Designing a minibinder against prefoldin subunit alpha

The binder covers a surface of archaeal prefoldin subunit alpha made of two helices and an adjoining set of strands with a glycine-rich turn. The helices mix methionine and leucine with glutamine and charged side chains, while the strands offer valines and backbone groups.

Target sequence: MSDNKAEVQKKVMELQMLQHQAREVQRQAQMLEQQAGEMELVQQAIDDFSRAKAGSESFVTLTPGVFVKARIENTESVLLNVGGGAVVEKAVPDAKELIARQTQELRKMQDEMVVQLQKIMQRAEKSQEELRALVKQKESK

The starting binder has 93 residues and three helices: SFSFLLIDLFKQLANYLAAFAASAGGKVGKDGKGRPTKEQRKNLRKDLKQLEEQHAKVKAAYDASDDEDEKKLLRRIMNFLQRNIDFLRAVLA

In silico complex, binder last:
């Protein structure tokens, strides 16, 4: 009697933990997908810049929502944001390769979170079936 | 659990990587060649320390695991961390 009640309570707690884990993993997968998309826009922007002609005019962002007219001096290098408030000069091929590699890693992390989500959901379904069976067993006694 | 390790790790790695896609706000050094200032180097050393700490956690998990699929994933993550550690060290050099 007390062992069956404790087993039911343990299974309920396991199910709640699995449901919490699934929500966390899903949120992470969504964040990684969004970040990979942002990184792909950076790749496209660098590629578009490399195809522009030196001396051509462009509007560049001063701050979000405000653009200023500028002339592209050369298309051989960019200043790349690397964190800490810092930028570094990179040749366009090197910048493209670096960003592509970071994008690939974000995509791989996203894929792994999807795999983990599937595993957690399968375990939660099994845990729910086991709980239902325990409850039925108690009712028939 | 392994899932909790990945959730925490990927949260921290995603925060680090957000800088590469961030809107501007970065400043070029006074010589215009993109070398970090003293304050920027301090911030980058913080990032570097965090990556080194994550690498150590992943290595400990790798050494403790007897699951081949987990070890394969953790090795790939260690390689990614090492590449970014090397990159930040080069920037700071």
């Amino acid at each position: 009697m007390s062992d069956n009640k404790a087993e039911v309570q343990k299974k309920v707690m396991e199910l709640q933990m699995l449901q919490h884990q699934a929500r966390e993993v899903q949120r992470q997968a969504q964040m990684l997908e969004q970040q990979a998309g942002e990184m792909e826009l950076v790749q496209q922007a660098i590629d578009d810049f490399s195809r522009a002609k030196a001396g051509s005019e462009s509007f560049v962002t001063l701050t979000p929502g405000v653009f200023v007219k500028a002339r592209i001096e050369n298309t051989e290098s960019v200043l790349l944001n690397v964190g800490g408030g810092a930028v570094v000069e990179k040749a366009v091929p090197d910048a493209k390769e670096l960003i592509a590699r970071q994008t690939q890693e974000l995509r791989k992390m996203q894929d792994e979170m999807v795999v983990q989500l599937q595993k957690i959901m399968q375990r939660a379904e099994k845990s729910q079936e086991e709980l239902r069976a325990l409850v039925k067993q108690k009712e028939s006694k | 659990s392994f899932s909790f390790l990945l959730i925490d790790l990927f949260k921290q790695l995603a925060n680090y990587l957000a800088a590469f896609a961030a809107s501007a706000g970065g400043k070029v050094g006074k010589d215009g060649k993109g070398r970090p200032t003293k304050e920027q180097r301090k911030n980058l050393r913080k990032d570097l320390k965090q990556l080194e700490e994550q690498h150590a956690k992943v290595k400990a998990a790798y050494d403790a695991s007897d699951d081949e699929d987990e070890k394969k994933l953790l090795r790939r993550i260690m390689n990614f961390l090492q590449r970014n550690i090397d990159f930040l060290r080069a920037v700071l050099a």

All structures and outcomes here are computed, and nothing has been measured. Each step edits the binder and is compared with the baseline, the best design so far.

1. Annotation for D8E + G32H + R83I: predicted to enhance affinity. The binder's Arg83 forms a salt bridge with target Glu105 but also lies near the like-charged Arg101. Isoleucine gives up the bridge and rests against Arg101, plausibly trading repulsion for nonpolar contact. Binder positions 8 and 32 make no steady contact before or after, though their share of the gain is unknown. All three edits enter the baseline.

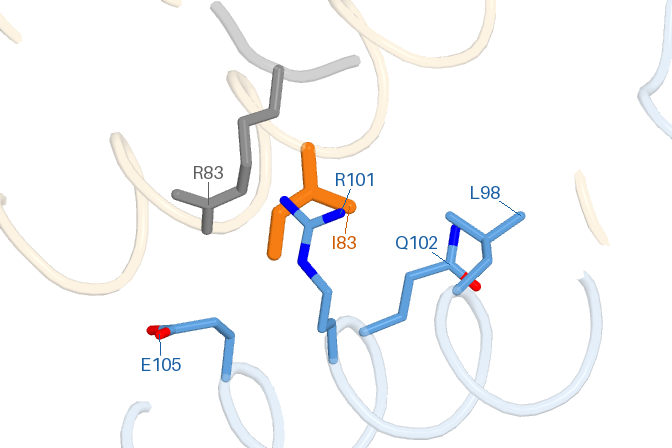
R83I beside target Arg101 and Glu105, with the old side chain gray, the new one orange and target residues blue. Here and below, any dashes link polar atoms that lie close in one sampled model; only those that persist from model to model count as bonds in the text.

2. Here D67S + R76W + N79M is examined. Predicted binding is greatly diminished. In the baseline, binder Asp67 pairs with target Lys119, and binder Arg76 and Asn79 both meet target Glu105, the arginine through a salt bridge. Losing these charge pairs may be the cause, but the variant cannot be placed on the target with confidence, so its contacts are unknown. The baseline stays.

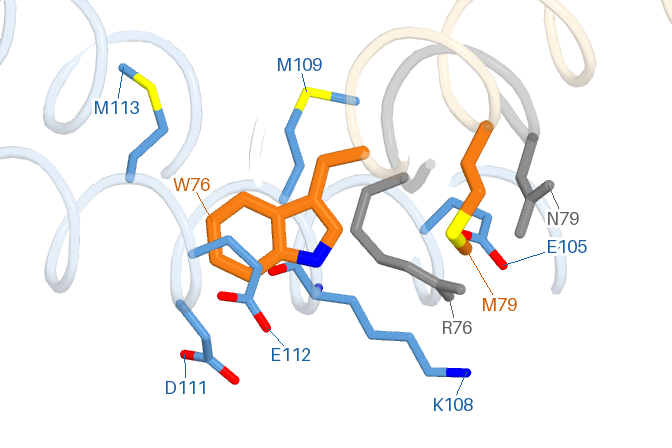
R76W and N79M, laid onto the earlier design's pose, near target Glu105, Lys108 and Met109.

3. The Q40E + F87E variant's affinity appears higher than the baseline's in the prediction. The binder's Phe87 lies against target Val82, Lys90 and Leu98. Glutamate keeps the Leu98 contact and forms a salt bridge with Lys90, a likely benefit. Binder Glu40 stays against target Gly85 and Ala86 but loses glutamine's hydrogen bond to the Gly85 backbone. Both edits are carried forward.

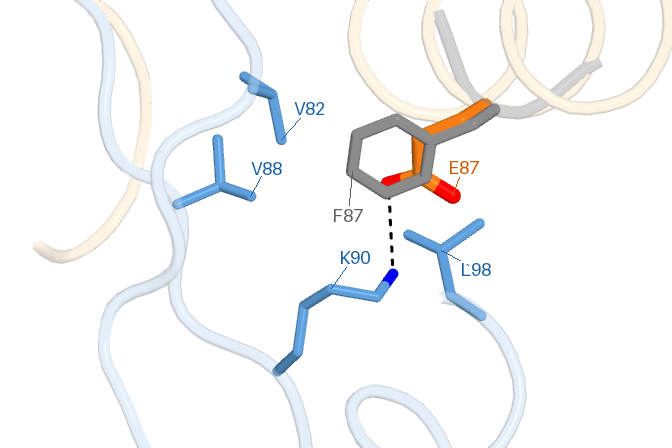
F87E among target Val82, Lys90 and Leu98.

4. Once L17A + R35K is made, the modelled interaction is undermined. Binder positions 17 and 35 only graze target Gln35 and Val87, respectively, before and after, so their own contacts do not explain the loss. Elsewhere, binder Ile7 loses a backbone hydrogen bond with target Gln28, suggesting that the first helix shifts. The edits are dropped.

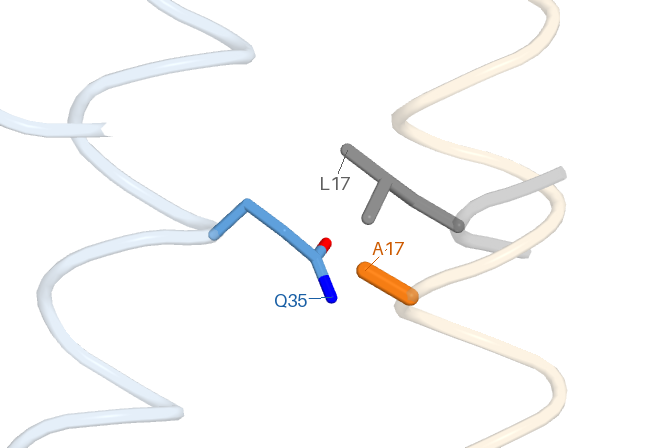
L17A next to target Gln35.

5. Annotation for V28Y + L73V + V91W: predicted to reduce affinity sharply. The binder's Leu73 spans target Met109, Glu112 and Met113, whereas the shorter valine reaches only Glu112, which may leave the methionines poorly covered. Binder Tyr28 meets target Leu62 instead of brushing Leu79 and Val87, and binder Trp91 keeps the contact with target Val88. Either large ring could also contribute, and the baseline stands.

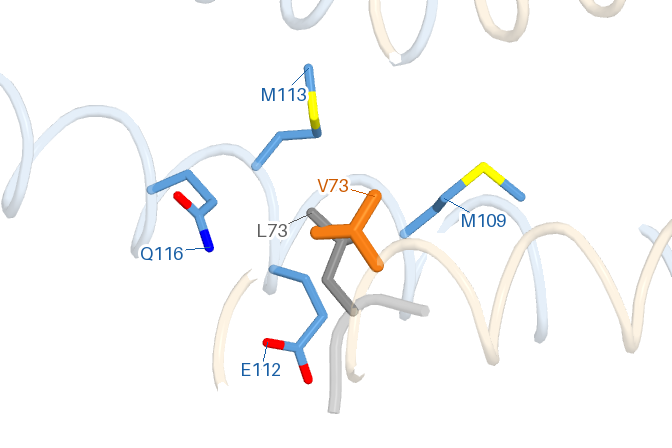
L73V facing target Met109, Glu112 and Met113.

6. With S3V + F20Q + H32G, predicted binding is essentially unaffected. Binder Val3 adds target Ile120 to the existing Gln21 contact. Binder Gln20 keeps a backbone hydrogen bond with target Asn81 but loses the ring's packing along Asn81, Val82 and Gly83, and binder Gly32 gives up target Val87. Gains and losses may cancel, and nothing is retained.

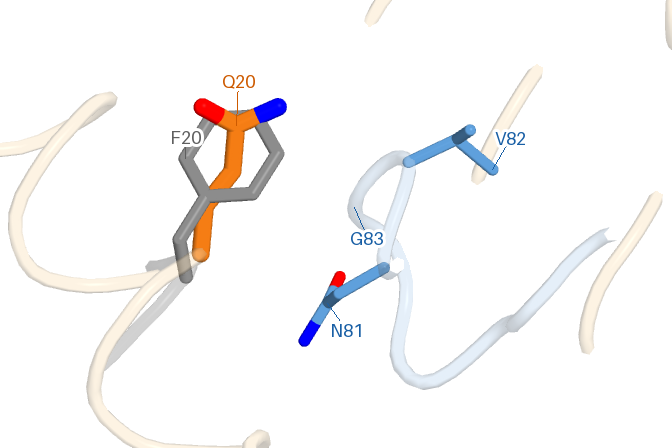
F20Q beside target Asn81, Val82 and Gly83.

7. For F20Q + Y62H, computed affinity seems about the same as the baseline's. Binder Gln20 now only skims target Asn81, Val82 and Gly83, and binder position 62 has no steady contact with either side chain. Together with step 6, this suggests that the Phe20 ring is dispensable despite its contacts. The baseline is unchanged.

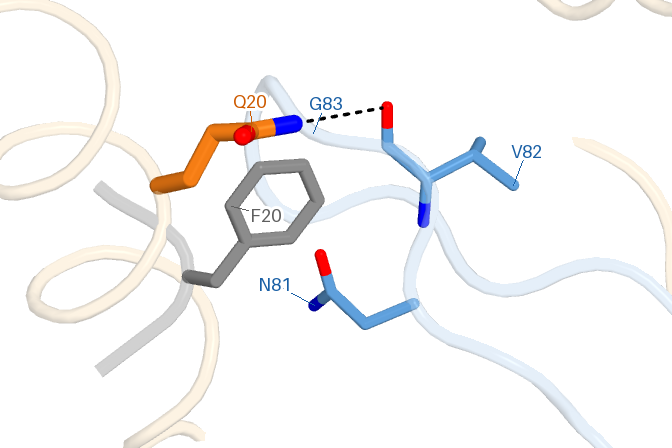
F20Q along the target stretch from Asn81 to Gly83.

8. Once L13A + E70Q + K72M is made, the predicted interaction is severely weakened. The binder's Leu13 touches target Met109, which alanine no longer reaches. Binder Met72 still meets target Glu112 but lacks lysine's complementary charge, while binder position 70 remains at the fringe of target Gln116. Uncovering the methionine is a plausible cause, though no edit is isolated. None is kept.

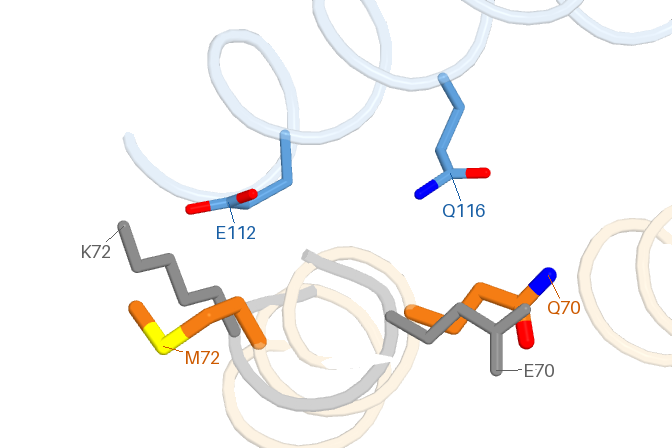
K72M and E70Q near target Glu112 and Gln116.

9. Annotation for L73N + R76I: expected to reduce affinity greatly. Like valine in step 5, binder Asn73 keeps target Glu112 and loses both methionines. Binder Ile76 still touches target Lys108 and Met109 and removes a like-charge pairing with Lys108, but forfeits the Glu105 salt bridge. A new bridge from binder Lys72 to target Glu112 apparently cannot compensate, and the baseline holds.

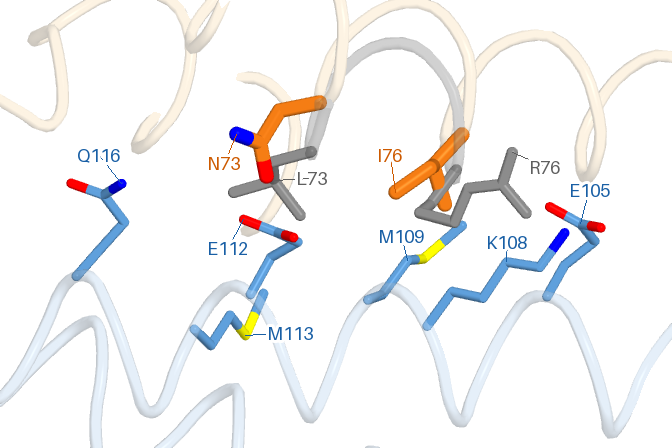
R76I and L73N against the target helix from Glu105 to Gln116.

10. Here F4A + L73Y is examined, and modelled binding is diminished. Binder Tyr73 retains target Met109, Glu112 and Met113, and binder position 4 has only marginal contact with target Gln21 either way. The contacts do not explain the decline, although the tyrosine may fit less comfortably than leucine. Both edits are discarded.

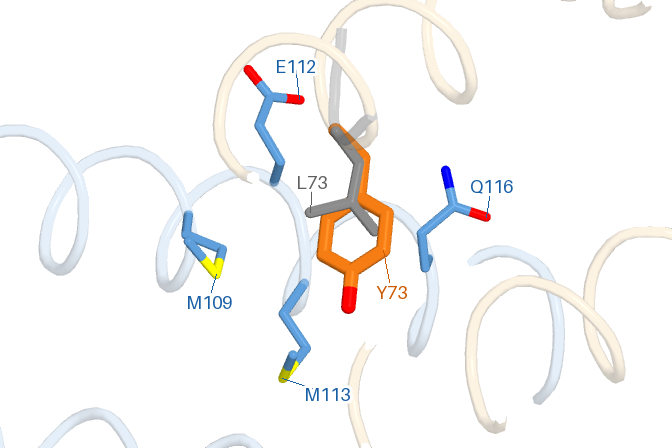
L73Y beside target Met109, Glu112 and Met113.

11. The F2V + F10L variant's predicted affinity is roughly that of the baseline. Binder Val2 loses phenylalanine's contact with target Gln116. The binder's Phe10 bridges both target helices through Gln28, Leu32, Met109 and Met113, while leucine keeps only Met113. A smaller hydrophobic side chain seems adequate here, but the edits are not adopted.

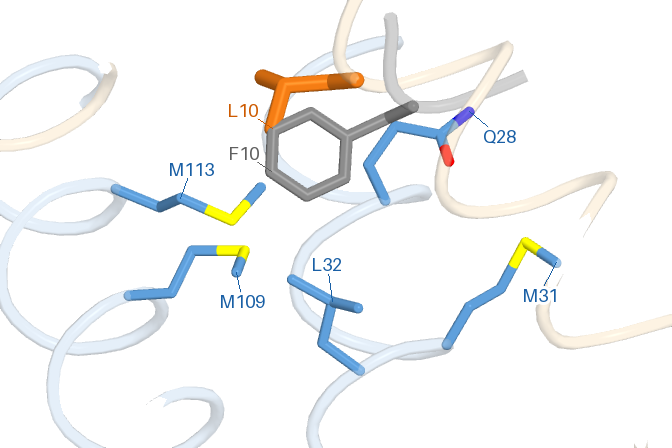
F10L between target Gln28, Leu32, Met109 and Met113.

12. Once Y16I + D47L is made, the computed interaction is preserved. Binder Leu47 replaces aspartate's hydrogen bond to the target Gly84 backbone with packing against Gly83, and binder position 16 stays without steady contact. Binder Asn43 also loses its bond to Gly84, while binder Ala19 gains one. The turn seems to accept several arrangements, and the baseline remains.

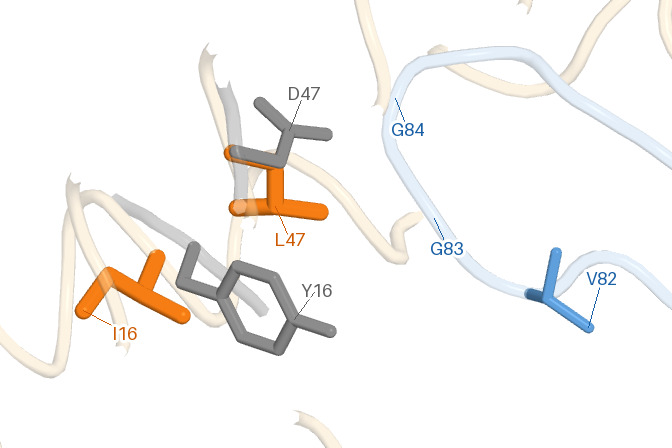
D47L and Y16I with target Val82, Gly83 and Gly84.

13. Annotation for A14L + E68P: predicted to be affinity-enhancing. The binder's Ala14 hardly reaches target Met31, whereas leucine settles against both Met31 and Gln28, plausibly filling spare room. Binder Ser3 also gains target Ile120. Binder Pro68, like the glutamate before it, has no steady contact, but it may stabilize the start of the third helix. Both edits join the baseline.

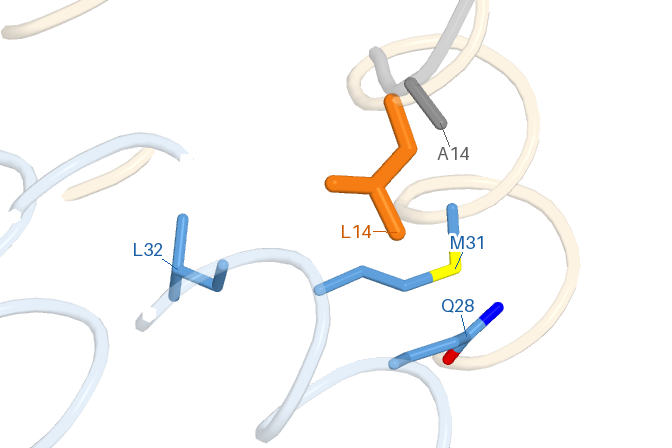
A14L near target Gln28, Met31 and Leu32.

14. With L6E + F20Y, predicted binding is diminished. Binder Glu6 loses leucine's contact with target Gln116, and nearby binder Ser3 releases target Gln21 and Ile120. Binder Tyr20 keeps phenylalanine's contacts and adds a hydrogen bond to the target Asn81 backbone. The charge at position 6 is thus the likelier culprit, and neither edit is kept.

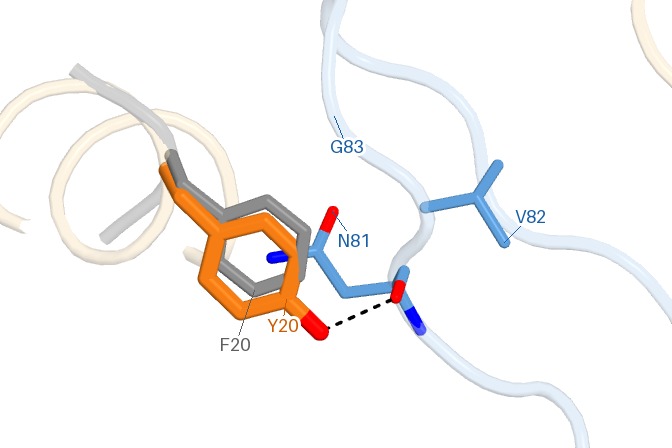
F20Y alongside target Asn81, Val82 and Gly83.

15. For D67N + I83V + E87I, modelled affinity appears far lower than the baseline's. Binder Asn67 loses the salt bridge to target Lys119. Binder Ile87 loses the bridge to target Lys90, though it touches Val82, Leu98 and Gln102, and binder Val83 stays against target Arg101. The added packing apparently cannot replace the charge pairs, so the baseline stays.

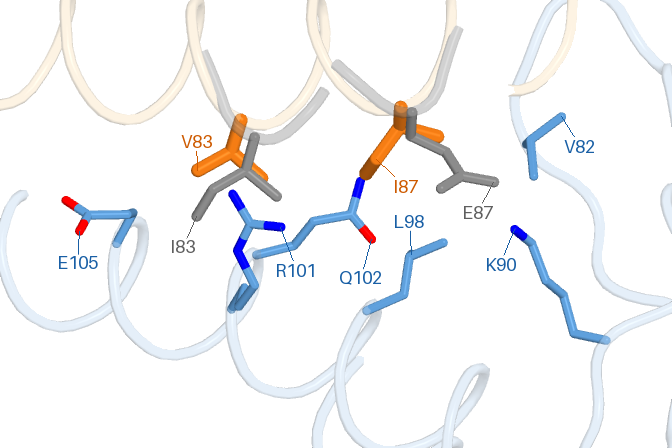
E87I and I83V near target Lys90, Leu98 and Arg101.

16. Once R35I + F80Q is made, the predicted interaction is weakened. The binder's Phe80 covers target Gln102, Glu105, Leu106 and Met109, while glutamine keeps only Leu106. Binder position 35 stays peripheral to target Val87. Losing the broad ring surface is a reasonable explanation, although step 4 also replaces Arg35 and also declines. The edits are dropped.

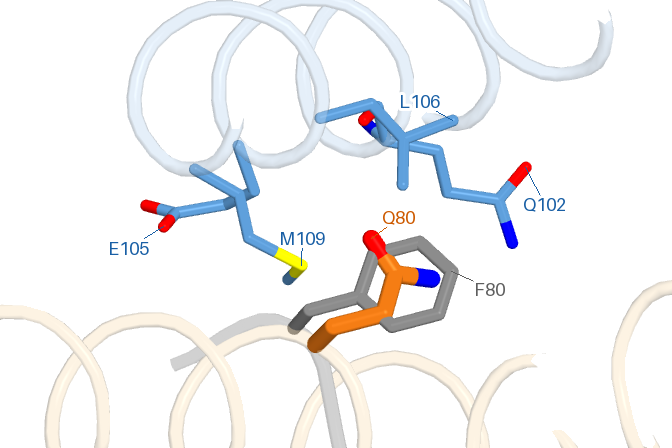
F80Q facing target Gln102, Glu105, Leu106 and Met109.

17. Annotation for F10S + G34M: predicted to be affinity-reducing. Binder Ser10 hydrogen-bonds to target Gln28 but abandons Leu32, Met109 and Met113. Binder Met34 touches target Leu79 and Glu89, losing glycine's backbone-to-backbone bond with Glu89. Either change could matter, and comparison with step 11 suggests that position 10 needs some hydrophobic bulk. The baseline is retained.

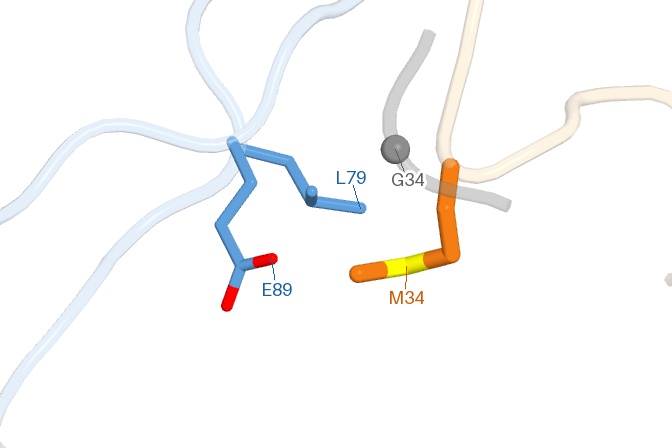
G34M beside target Leu79 and Glu89.

18. Here F2H + E70S is examined, and computed binding is essentially unaffected. Binder His2 loses the contact with target Gln116, as valine does in step 11, and binder position 70 still only brushes that residue. Both positions appear permissive, and the baseline does not change.

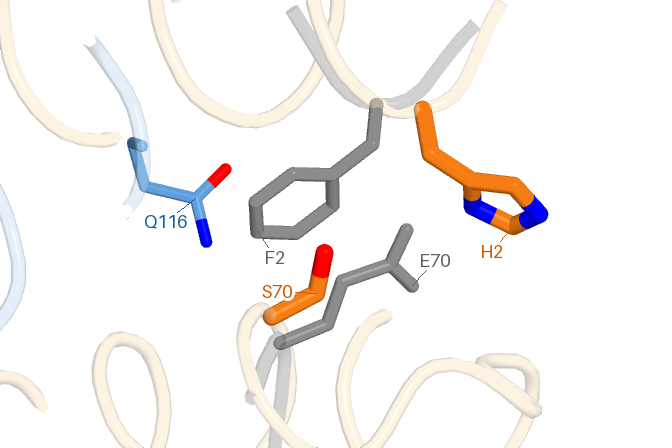
F2H and E70S near target Gln116.

19. The F80Y + E87R variant's predicted affinity seems the same as the baseline's. Binder Tyr80 preserves all of phenylalanine's contacts. Binder Arg87 gives up the salt bridge with target Lys90 but lies against Val82 and Leu98. That bridge therefore looks replaceable, which shifts suspicion in step 15 toward the loss of Asp67. Neither edit is adopted.

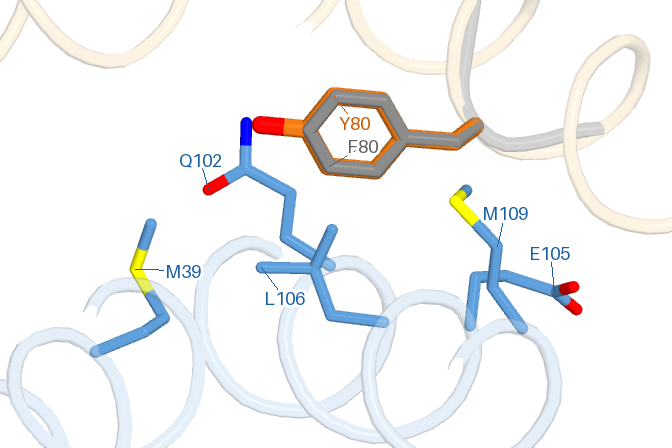
F80Y among target Gln102, Glu105, Leu106 and Met109.

The best design is the one from step 13, carrying D8E + A14L + G32H + Q40E + E68P + R83I + F87E. It has a confidently modelled interface and is predicted to bind far better than the start.

Final sequence: SFSFLLIELFKQLLNYLAAFAASAGGKVGKDHKGRPTKEERKNLRKDLKQLEEQHAKVKAAYDASDDPDEKKLLRRIMNFLQINIDELRAVLA

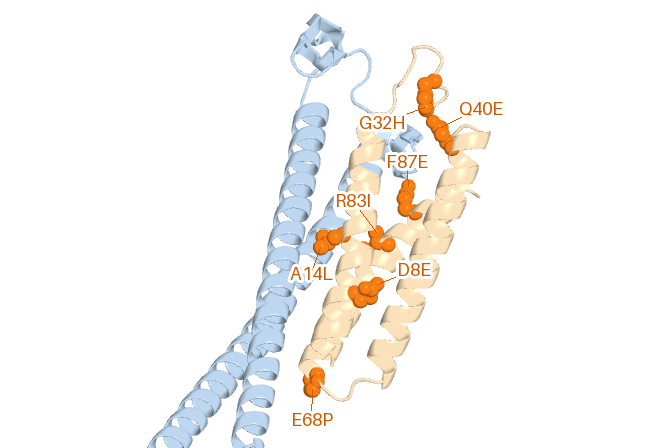
The final complex, with the target pale blue, the binder pale orange and side chains that differ from the start as orange spheres.

On this target, the predictions favor nonpolar cover for the helices, especially around Met109, Met113 and Met31. In the binder, that means leucine at 13, 14 and 73, phenylalanine or leucine at 10, and an aromatic ring at 80. They also favor binder Asp67 opposite target Lys119, binder Arg76 opposite target Glu105, and an uncharged isoleucine at 83 beside target Arg101. Binder position 87 accepts a long side chain of either charge, and positions 2, 20 and 47 appear tolerant.

The predictions discourage small or polar replacements in the hydrophobic patch, an acid at binder position 6, and removal of the charges at 67 and 76. Because every step combines edits, these preferences remain inferences about the individual positions.